Designing an antibody Fv against a Butyricimonas DUF5004 protein

The starting design is an antibody Fv whose heavy chain (HC) and light chain (LC) sit along a helical stretch of the target, a DUF5004 domain-containing protein from Butyricimonas. All structures and binding outcomes here are a computer model's predictions, not measurements.

Target: MKYIYTLFLVIMAFWGCQDVKIGCLDVNNAEYMPDTMLVRKELGVIQDDWNIVRQDRMRLKVKAPWVTNQIQGVIGTAPIQYSLYDVTATDGGDAEVFKKELKVRGGGILEMPFLPESPNGRYTVSLKVEAEEYSAIIENVFTFVIRQR

Starting design: VH: DVQLQESGPSLVKPSQTLSLTCSVTGDFDEDEFWSWIRKFPGNRLEYMGYVAYNGHTYYNPSLKSRISITRDTSKNQYYLDLNSVTTEDTATYYCANESFEYWGQGTLVTVSA VL: DIVLTQSPATLSVTPGNSVSLSCRASQSVDFLFHWYQQKSHESPRLLIKYISILDSGIPSRFRGRGRGTRFRLSINSVETEDFGMYFCQQLQGDPFTFGGGTKLEIK

Co-folded model of the target and the binder:
């Protein structure tokens, strides 16, 4: 009994000392909205959705890359750094080609080129997030669907 | 170069329809979109909608029940109709092309009893 | 609606100095983002299209940058003809929206 209380006190003291880190990082609610992006290699052929017609016209004019929203729900001490952790490719994709083309920018913005060399397929992205004394992995947080049309 | 000019009444009574014409001259692409934009007192800009080269229209959802944008391509004229106006529709109205490189001079429309 | 918040509301500057105007979006905006200048009694004038491309005839002292939710317009060595209102615009969302504007005035 006495030794059990002593062990608890020592554990509590070590716990308190080990929790003296500068800052925080919480990724439990991390998400993209939307969490999927359709990348189409052949633009200007869809004619039954006028928002797509308009956006394709403008994308073709400047050859704009495919750029996601910022990731939401990451709470932590600035600066927060985002990098690629892994890519899983399905439906005929090639993850190694995709990784070479994918850019991860500040705020977790993901960018693919206007006309990717990546094969058609589904590409699910996992990110590494770092604050000064903390890091975390956010698995399978965004999906690119690359197709011809 | 493209030139745009808005025309229409400068005073409209409440509950009436505001009708404006955008006349376009110069060398412009046949597949243009033509937009209407308004600027309220206090420098707030609002995009109203467009008509595309094939007659397709887009309207700001806040105006969708009251707005109509039409065209006469033989005259290169593009028309704005805004129904059931109130004093809150008092603004300077502009037309512009798809890329917004060319704007009309704007026309002030006052809605007053 | 995608809300565009411009800051500061008013910016006083002595000609010859450089300034930066900010526009923040409530949601990420891809590439459909423009900047306009409007002087008193004039129509809006397109300055920068698609975030960073200068419109024809716009002096190179103007520069646009940004991605995601944060966009900036820079003016190097402000000239007297640069004073007026500046607006940002996004064309991605429904509806298209403008910022509330930044007034650039002589100090």
């Amino acid at each position: 009994m006495k030794y059990i209380y002593t062990l608890f006190l020592v554990i509590m003291a070590f716990w308190g000392c080990q929790d003296v880190k500068i800052g925080c990082l919480d990724v439990n609610n991390a998400e993209y909205m939307p969490d999927t992006m359709l990348v189409r290699k052949e633009l200007g052929v869809i004619q039954d959705d006028w928002n797509i017609v308009r956006q394709d016209r403008m994308r073709l004019k400047v050859k704009a890359p495919w750029v996601t929203n910022q990731i939401q729900g990451v709470i932590g001490t600035a600066p927060i750094q985002y990098s690629l952790y892994d890519v899983t490719a399905t439906d005929g994709g090639d993850a190694e080609v995709f990784k070479k083309e994918l850019k991860v920018r500040g705020g977790g913005i993901l960018e693919m080129p206007f006309l990717p060399e990546s094969p058609n397929g589904r590409y699910t992205v996992s990110l590494k997030v770092e604050a000064e004394e903390y890091s975390a992995i956010i698995e399978n947080v965004f999906t690119f669907v690359i197709r011809q049309r | 170069d493209v030139q745009l000019q808005e025309s229409g009444p400068s005073l409209v009574k409440p509950s009436q329809t505001l009708s404006l014409t955008c006349s376009v001259t110069g060398d412009f692409d046949e597949d243009e979109f033509w937009s209407w934009i308004r600027k309220f007192p206090g420098n707030r800009l609002e995009y109203m909608g467009y008509v595309a080269y094939n007659g397709h229209t887009y309207y700001n959802p806040s105006l969708k029940s009251r707005i109509s944008i039409t065209r006469d391509t033989s005259k290169n004229q593009y028309y704005l109709d805004l129904n059931s106006v109130t004093t809150e529709d008092t603004a300077t109205y502009y037309c512009a092309n798809e890329s917004f490189e060319y704007w009309g001079q704007g026309t002030l429309v006052t809605v007053s009893a | 609606d995608i809300v565009l918040t411009q800051s500061p509301a008013t910016l006083s500057v002595t000609p010859g100095n450089s300034v930066s105007l900010s526009c923040r979006a409530s949601q990420s905006v891809d590439f459909l983002f423009h900047w306009y200048q409007q002087k008193s009694h004039e129509s809006p004038r397109l300055l920068i299209k698609y975030i960073s491309i200068l419109d024809s005839g716009i002096p190179s002292r103007f520069r646009g940058r940004g991605r995601g939710t944060r966009f900036r317009l820079s003016i190097n060595s402000v000239e007297t003809e640069d004073f007026g209102m500046y607006f940002c615009q996004q064309l991605q969302g429904d509806p298209f929206t403008f910022g509330g504007g930044t007034k650039l005035e002589i100090k």

Numbering is sequential along each chain, and residues without an HC or LC label belong to the target. The HC gathers around Trp50 and offers acidic side chains to Arg57 and Lys61. The LC covers Met58 and Val62 with nonpolar groups, while LC Asp30 pairs with Arg59. Each variant is made from the working design, the best so far, and compared with it.

1. Q: What does HC S99Y do in CDR-H3? A: Predicted affinity is much higher. HC Ser99 has no stable contact, whereas the tyrosine lies against Met58 and Lys61, whose long carbon chains probably suit its ring. HC Glu101 also gains a salt bridge to Lys61, as HC Asp31 loses one to Arg57. The edit joins the working design.

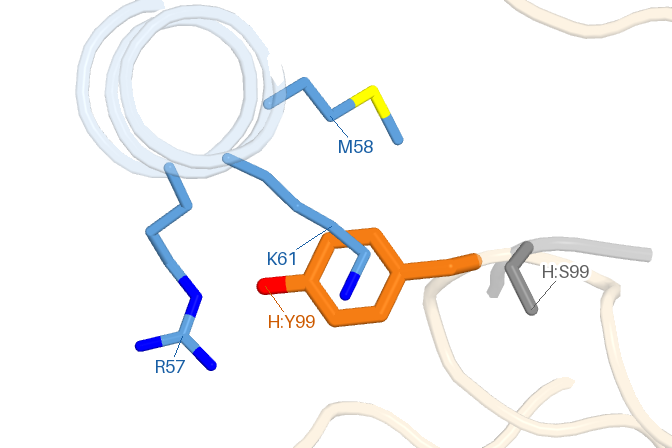
HC S99Y with Arg57, Met58 and Lys61, showing the old side chain in gray, the new in orange and target residues in blue. In every panel, a dashed line is a polar contact in that particular model; the discussion ignores those that don't recur across predictions.

2. Q: How does a larger side chain fare in CDR-L3, with LC L91W? A: It comes out far behind in the prediction. Like leucine, tryptophan touches Met58 and makes a backbone hydrogen bond to Arg54. Some contacts appear elsewhere, but the HC Glu101 salt bridge disappears, along with packing by LC Leu32 and LC Tyr50. The bulk may displace its neighbours.

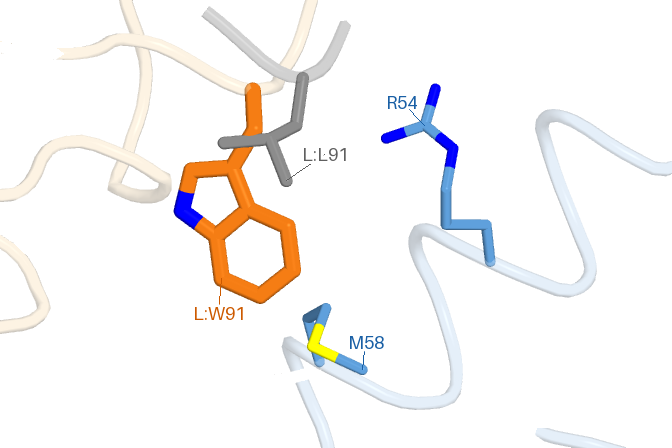
LC L91W beside target Arg54 and Met58.

3. Q: What about LC S28F in CDR-L1 together with LC L91N? A: The pair is predicted to bind much worse. LC Phe28 trades serine's hydrogen bond to Asn69 for packing against Thr68 and Asn69, while LC Asn91 keeps leucine's contacts. The lost bond or a polar amide beside Met58 could be responsible, but this variant cannot separate them.

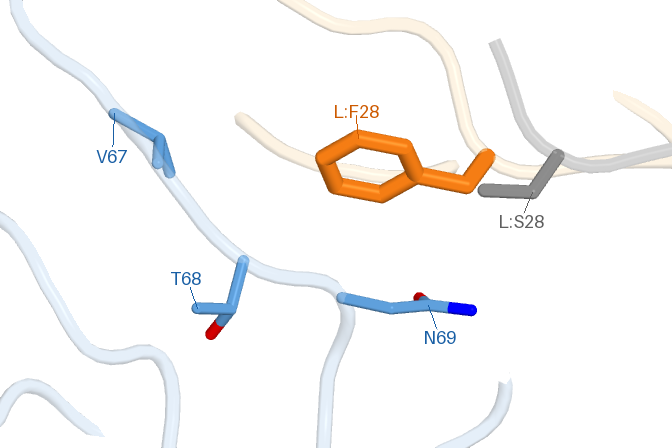
LC S28F near target Val67, Thr68 and Asn69.

4. Q: What follows from LC Q92F in CDR-L3? A: This variant comes out ahead in the prediction and becomes the working design. The glutamine only grazes Arg54 and Gln55. Phenylalanine rests against Gln55, and its backbone hydrogen bonds to Asn51 and Gln55. Arg54 loses its bond to LC Leu91 but gains HC Tyr47 and HC Tyr50 as partners, suggesting that the ring helps reseat the helix.

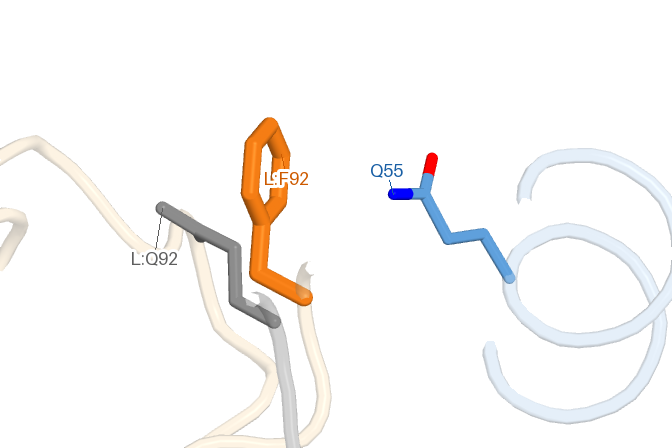
LC Q92F next to target Gln55.

5. Q: How does HC F33W, a bigger ring in CDR-H1, compare? A: Predicted affinity is lower. Tryptophan keeps phenylalanine's contacts with Trp50, Arg54 and Arg57 and adds Val53. However, HC Tyr47 loses its hydrogen bond to Arg54, and HC Glu98 its packing against Arg57. The extra reach may come at the expense of the surrounding fit.

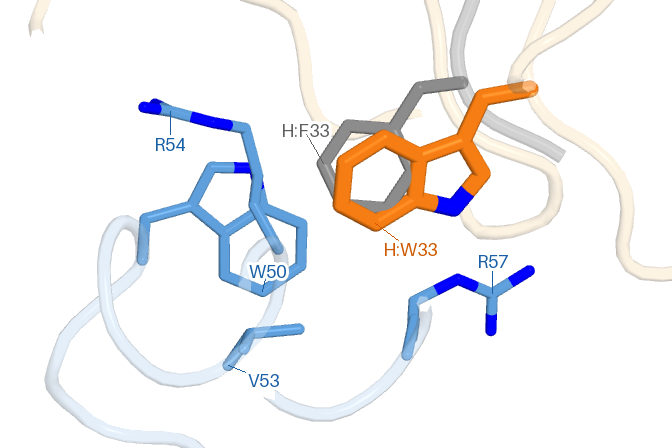
HC F33W among target Trp50, Val53, Arg54 and Arg57.

6. Q: What happens with two methionines, LC F31M and LC L91M? A: By the model, the variant is far less likely to bind. In the working design, LC Phe31 of CDR-L1 spans Met58, Arg59, Val62 and Ala64, and LC Leu91 touches Met58. The variant cannot be placed reliably, so its contacts are unknown. Flexible chains may be poor substitutes for these more defined shapes.

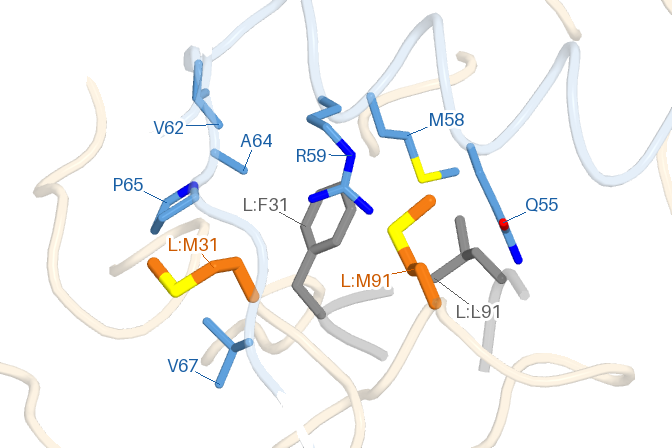
LC F31M and LC L91M with the target region around Met58, Arg59, Val62 and Ala64.

7. Q: What does LC L32Q, a polar edit in CDR-L1, change? A: It is predicted to bind worse. Glutamine retains leucine's contacts with Gln55 and Met58 and adds a hydrogen bond to Gln55, but LC Phe92 stops packing there. The new bond may not repay the cost of stripping water from an amide beside Met58.

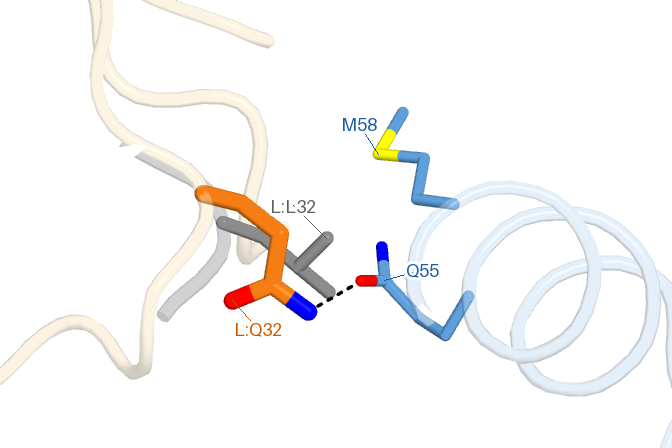
LC L32Q beside target Gln55 and Met58.

8. Q: What is the effect of HC E101P in CDR-H3? A: Predicted affinity is much lower. Glutamate's salt bridge to Lys61 is gone, and proline makes no lasting contact. HC Tyr99 also leaves Lys61, and new contacts with Trp50 do not compensate. Besides removing a charge, proline may bend the loop unfavorably.

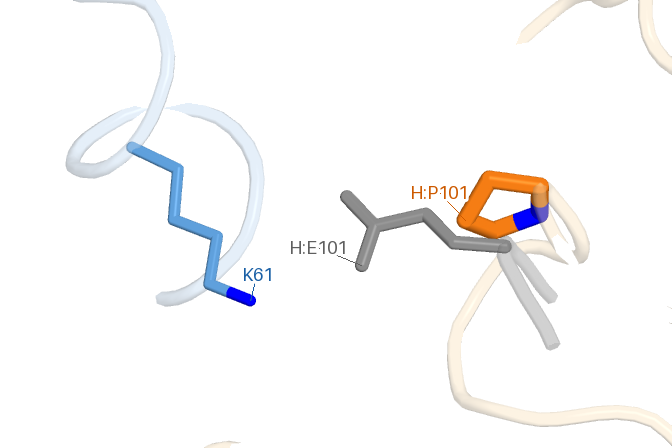
HC E101P with target Lys61.

9. Q: How do LC I53W in CDR-L2 and LC F92N fare together? A: They fall far behind in the prediction. LC Trp53 touches Val62 as isoleucine does. LC Asn92 keeps the backbone bonds to Asn51 and Gln55 but lacks the ring's packing, and LC Tyr50 loses Met58. Reduced packing is a plausible cause, though neither edit is tested alone.

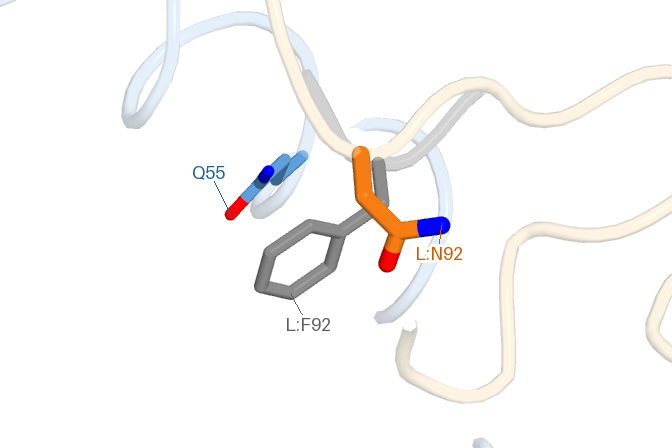
LC F92N next to target Gln55.

10. Q: What if HC E98D shortens an acid in CDR-H3? A: Binding is less likely, by the model. Glutamate both packs against Arg57 and pairs with its charge. Aspartate forms salt bridges to Arg54 and Arg57 but gives up that packing, and HC Tyr53 also loses Arg57. Close cover of this arginine seems to matter more than added charge pairs.

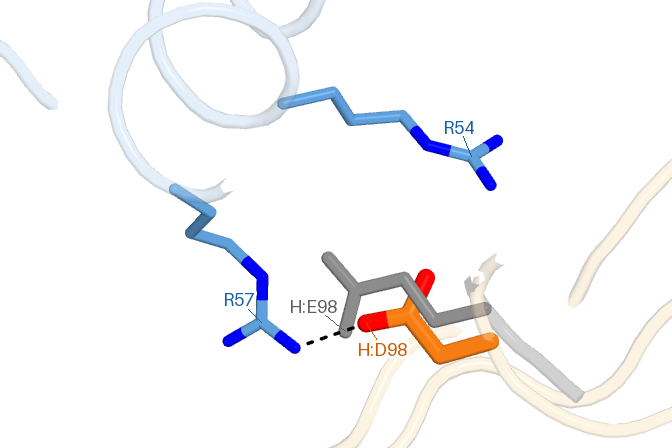
HC E98D with target Arg54 and Arg57.

11. Q: How does an aromatic residue facing Lys61 do, with HC E101W? A: It comes out behind in the prediction. Tryptophan lies against Lys61 in place of the salt bridge, while LC Tyr50 loses Met58 and LC Ile53 loses Val62. Taken with the proline variant, this suggests that the position is best filled by an acid.

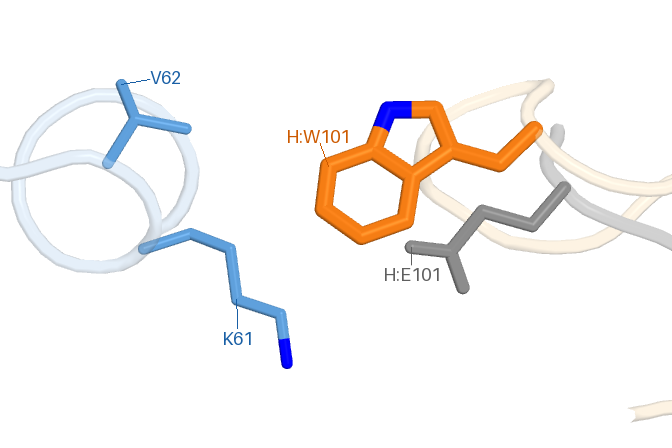
HC E101W near target Lys61 and Val62.

12. Q: What comes of HC A52L in CDR-H2 with LC F31R? A: The variant is predicted to bind much worse. HC Ala52 only brushes Trp50, while LC Phe31 covers the patch from Met58 to Ala64. No dependable arrangement emerges for their replacements, so contacts cannot explain the result. Arginine might be repelled by Arg59, or leucine might crowd Trp50.

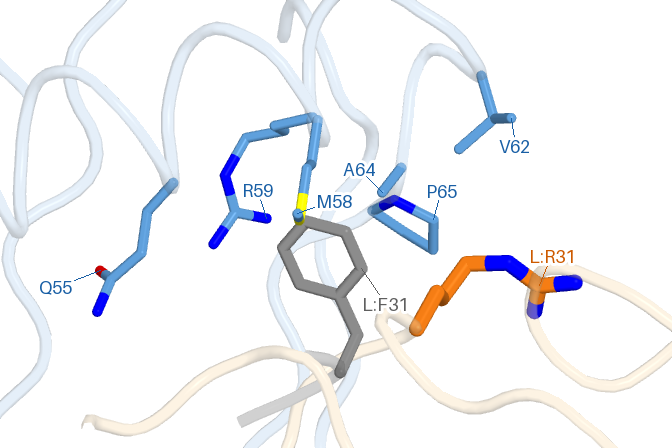
LC F31R with the target patch that includes Met58, Arg59, Val62 and Ala64.

13. Q: What about HC F100V in CDR-H3 with LC Y50R in CDR-L2? A: Predicted affinity drops sharply. Valine loses phenylalanine's faint contact with Arg54. LC Arg50 still meets Met58 and Val62, but HC Tyr99 loses Lys61 and LC Ile53 loses Val62. A positive charge may suit this basic helix poorly, and the smaller valine may leave its loop less supported.

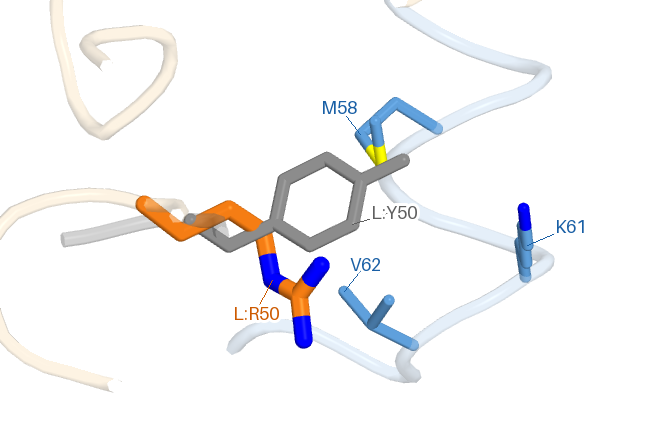
LC Y50R beside target Met58, Lys61 and Val62.

14. Q: What happens when HC F33L accompanies HC E98D? A: By the model, this pair is much less likely to bind. Leucine keeps Arg57 but loses phenylalanine's contacts with Trp50 and Arg54, and aspartate pairs with Arg57 without glutamate's packing. Since HC E98D alone costs less, removing the ring probably adds to the damage.

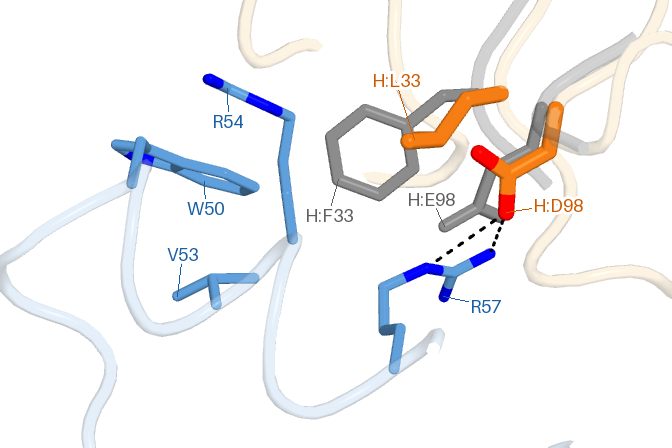
HC F33L and HC E98D among target Trp50, Val53, Arg54 and Arg57.

15. Q: How does LC D30L in CDR-L1 compare? A: It is predicted to bind worse. Aspartate's salt bridge to Arg59 gives way to a glancing contact with Val67, and nothing else shifts. Leucine apparently offers too little in return for the charge pair.

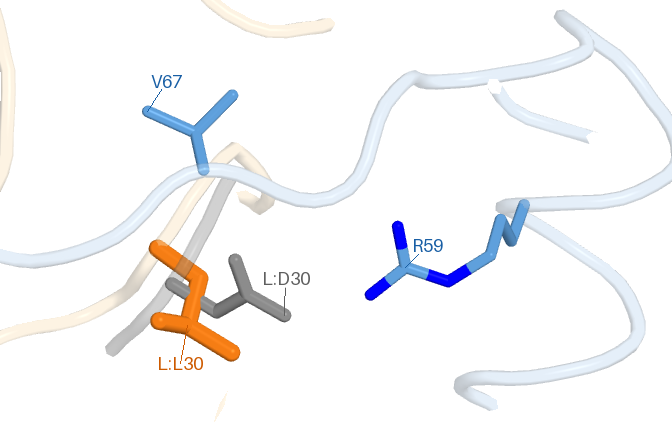
LC D30L with target Arg59 and Val67.

16. Q: What do LC D30Y and LC L32F do together? A: They come out ahead in the prediction, and both are kept. LC Tyr30 gives up the Arg59 salt bridge but packs against Asn69 and hydrogen bonds to it. LC Phe32 keeps leucine's partners, Gln55 and Met58, while LC Phe31 loses Met58 and LC Arg67 loses Val67. The gain may come from the Asn69 contact, the broader ring over Met58, or both.

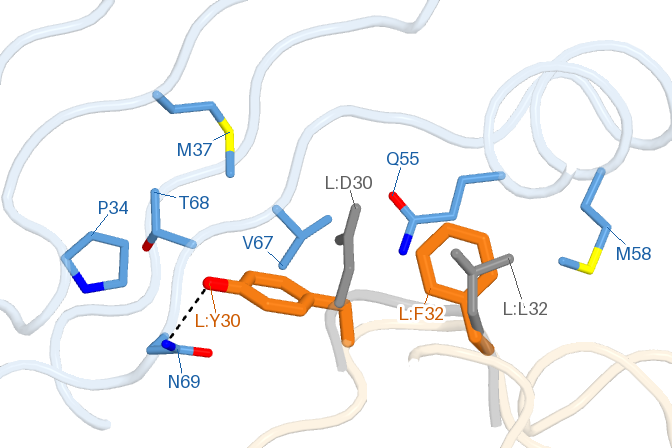
LC D30Y and LC L32F with target residues including Gln55, Met58, Val67 and Asn69.

The best design overall carries HC S99Y, LC Q92F, LC D30Y and LC L32F. It is predicted to bind far better than the start, and the model is confident in its interface.

Final design: VH: DVQLQESGPSLVKPSQTLSLTCSVTGDFDEDEFWSWIRKFPGNRLEYMGYVAYNGHTYYNPSLKSRISITRDTSKNQYYLDLNSVTTEDTATYYCANEYFEYWGQGTLVTVSA VL: DIVLTQSPATLSVTPGNSVSLSCRASQSVYFFFHWYQQKSHESPRLLIKYISILDSGIPSRFRGRGRGTRFRLSINSVETEDFGMYFCQQLFGDPFTFGGGTKLEIK

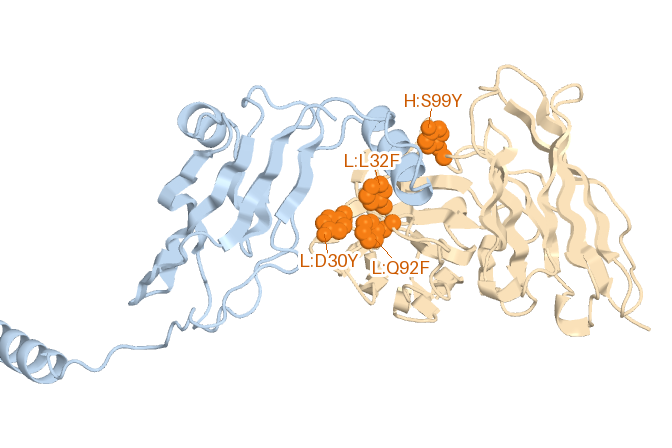
The final complex, with the target pale blue, the binder pale orange and side chains that differ from the start as orange spheres.

The predictions favor aromatic cover along the target helix, with acids placed at Arg57 and Lys61. On the HC, this means Phe33 across Trp50, Arg54 and Arg57, where both a larger and a smaller side chain fare worse, and HC Tyr99 against Met58 and Lys61. HC Glu98 supplies length as well as charge for Arg57, and HC Glu101 pairs with Lys61.

On the other chain, they favor LC Phe92 against Gln55 and LC Phe31 over Arg59 and Ala64, with LC Leu91, LC Tyr50 and LC Ile53 covering the Met58 and Val62 patch. LC Tyr30 at Asn69 and LC Phe32 at Gln55 and Met58 are supported only as a pair.

The predictions argue against polar or positive replacements around Met58, extra bulk at LC position 91, proline at HC position 101, and giving up a salt bridge for little in return. An added contact is not enough by itself, since several variants gain one, disturb the packing around it and come out behind in the model.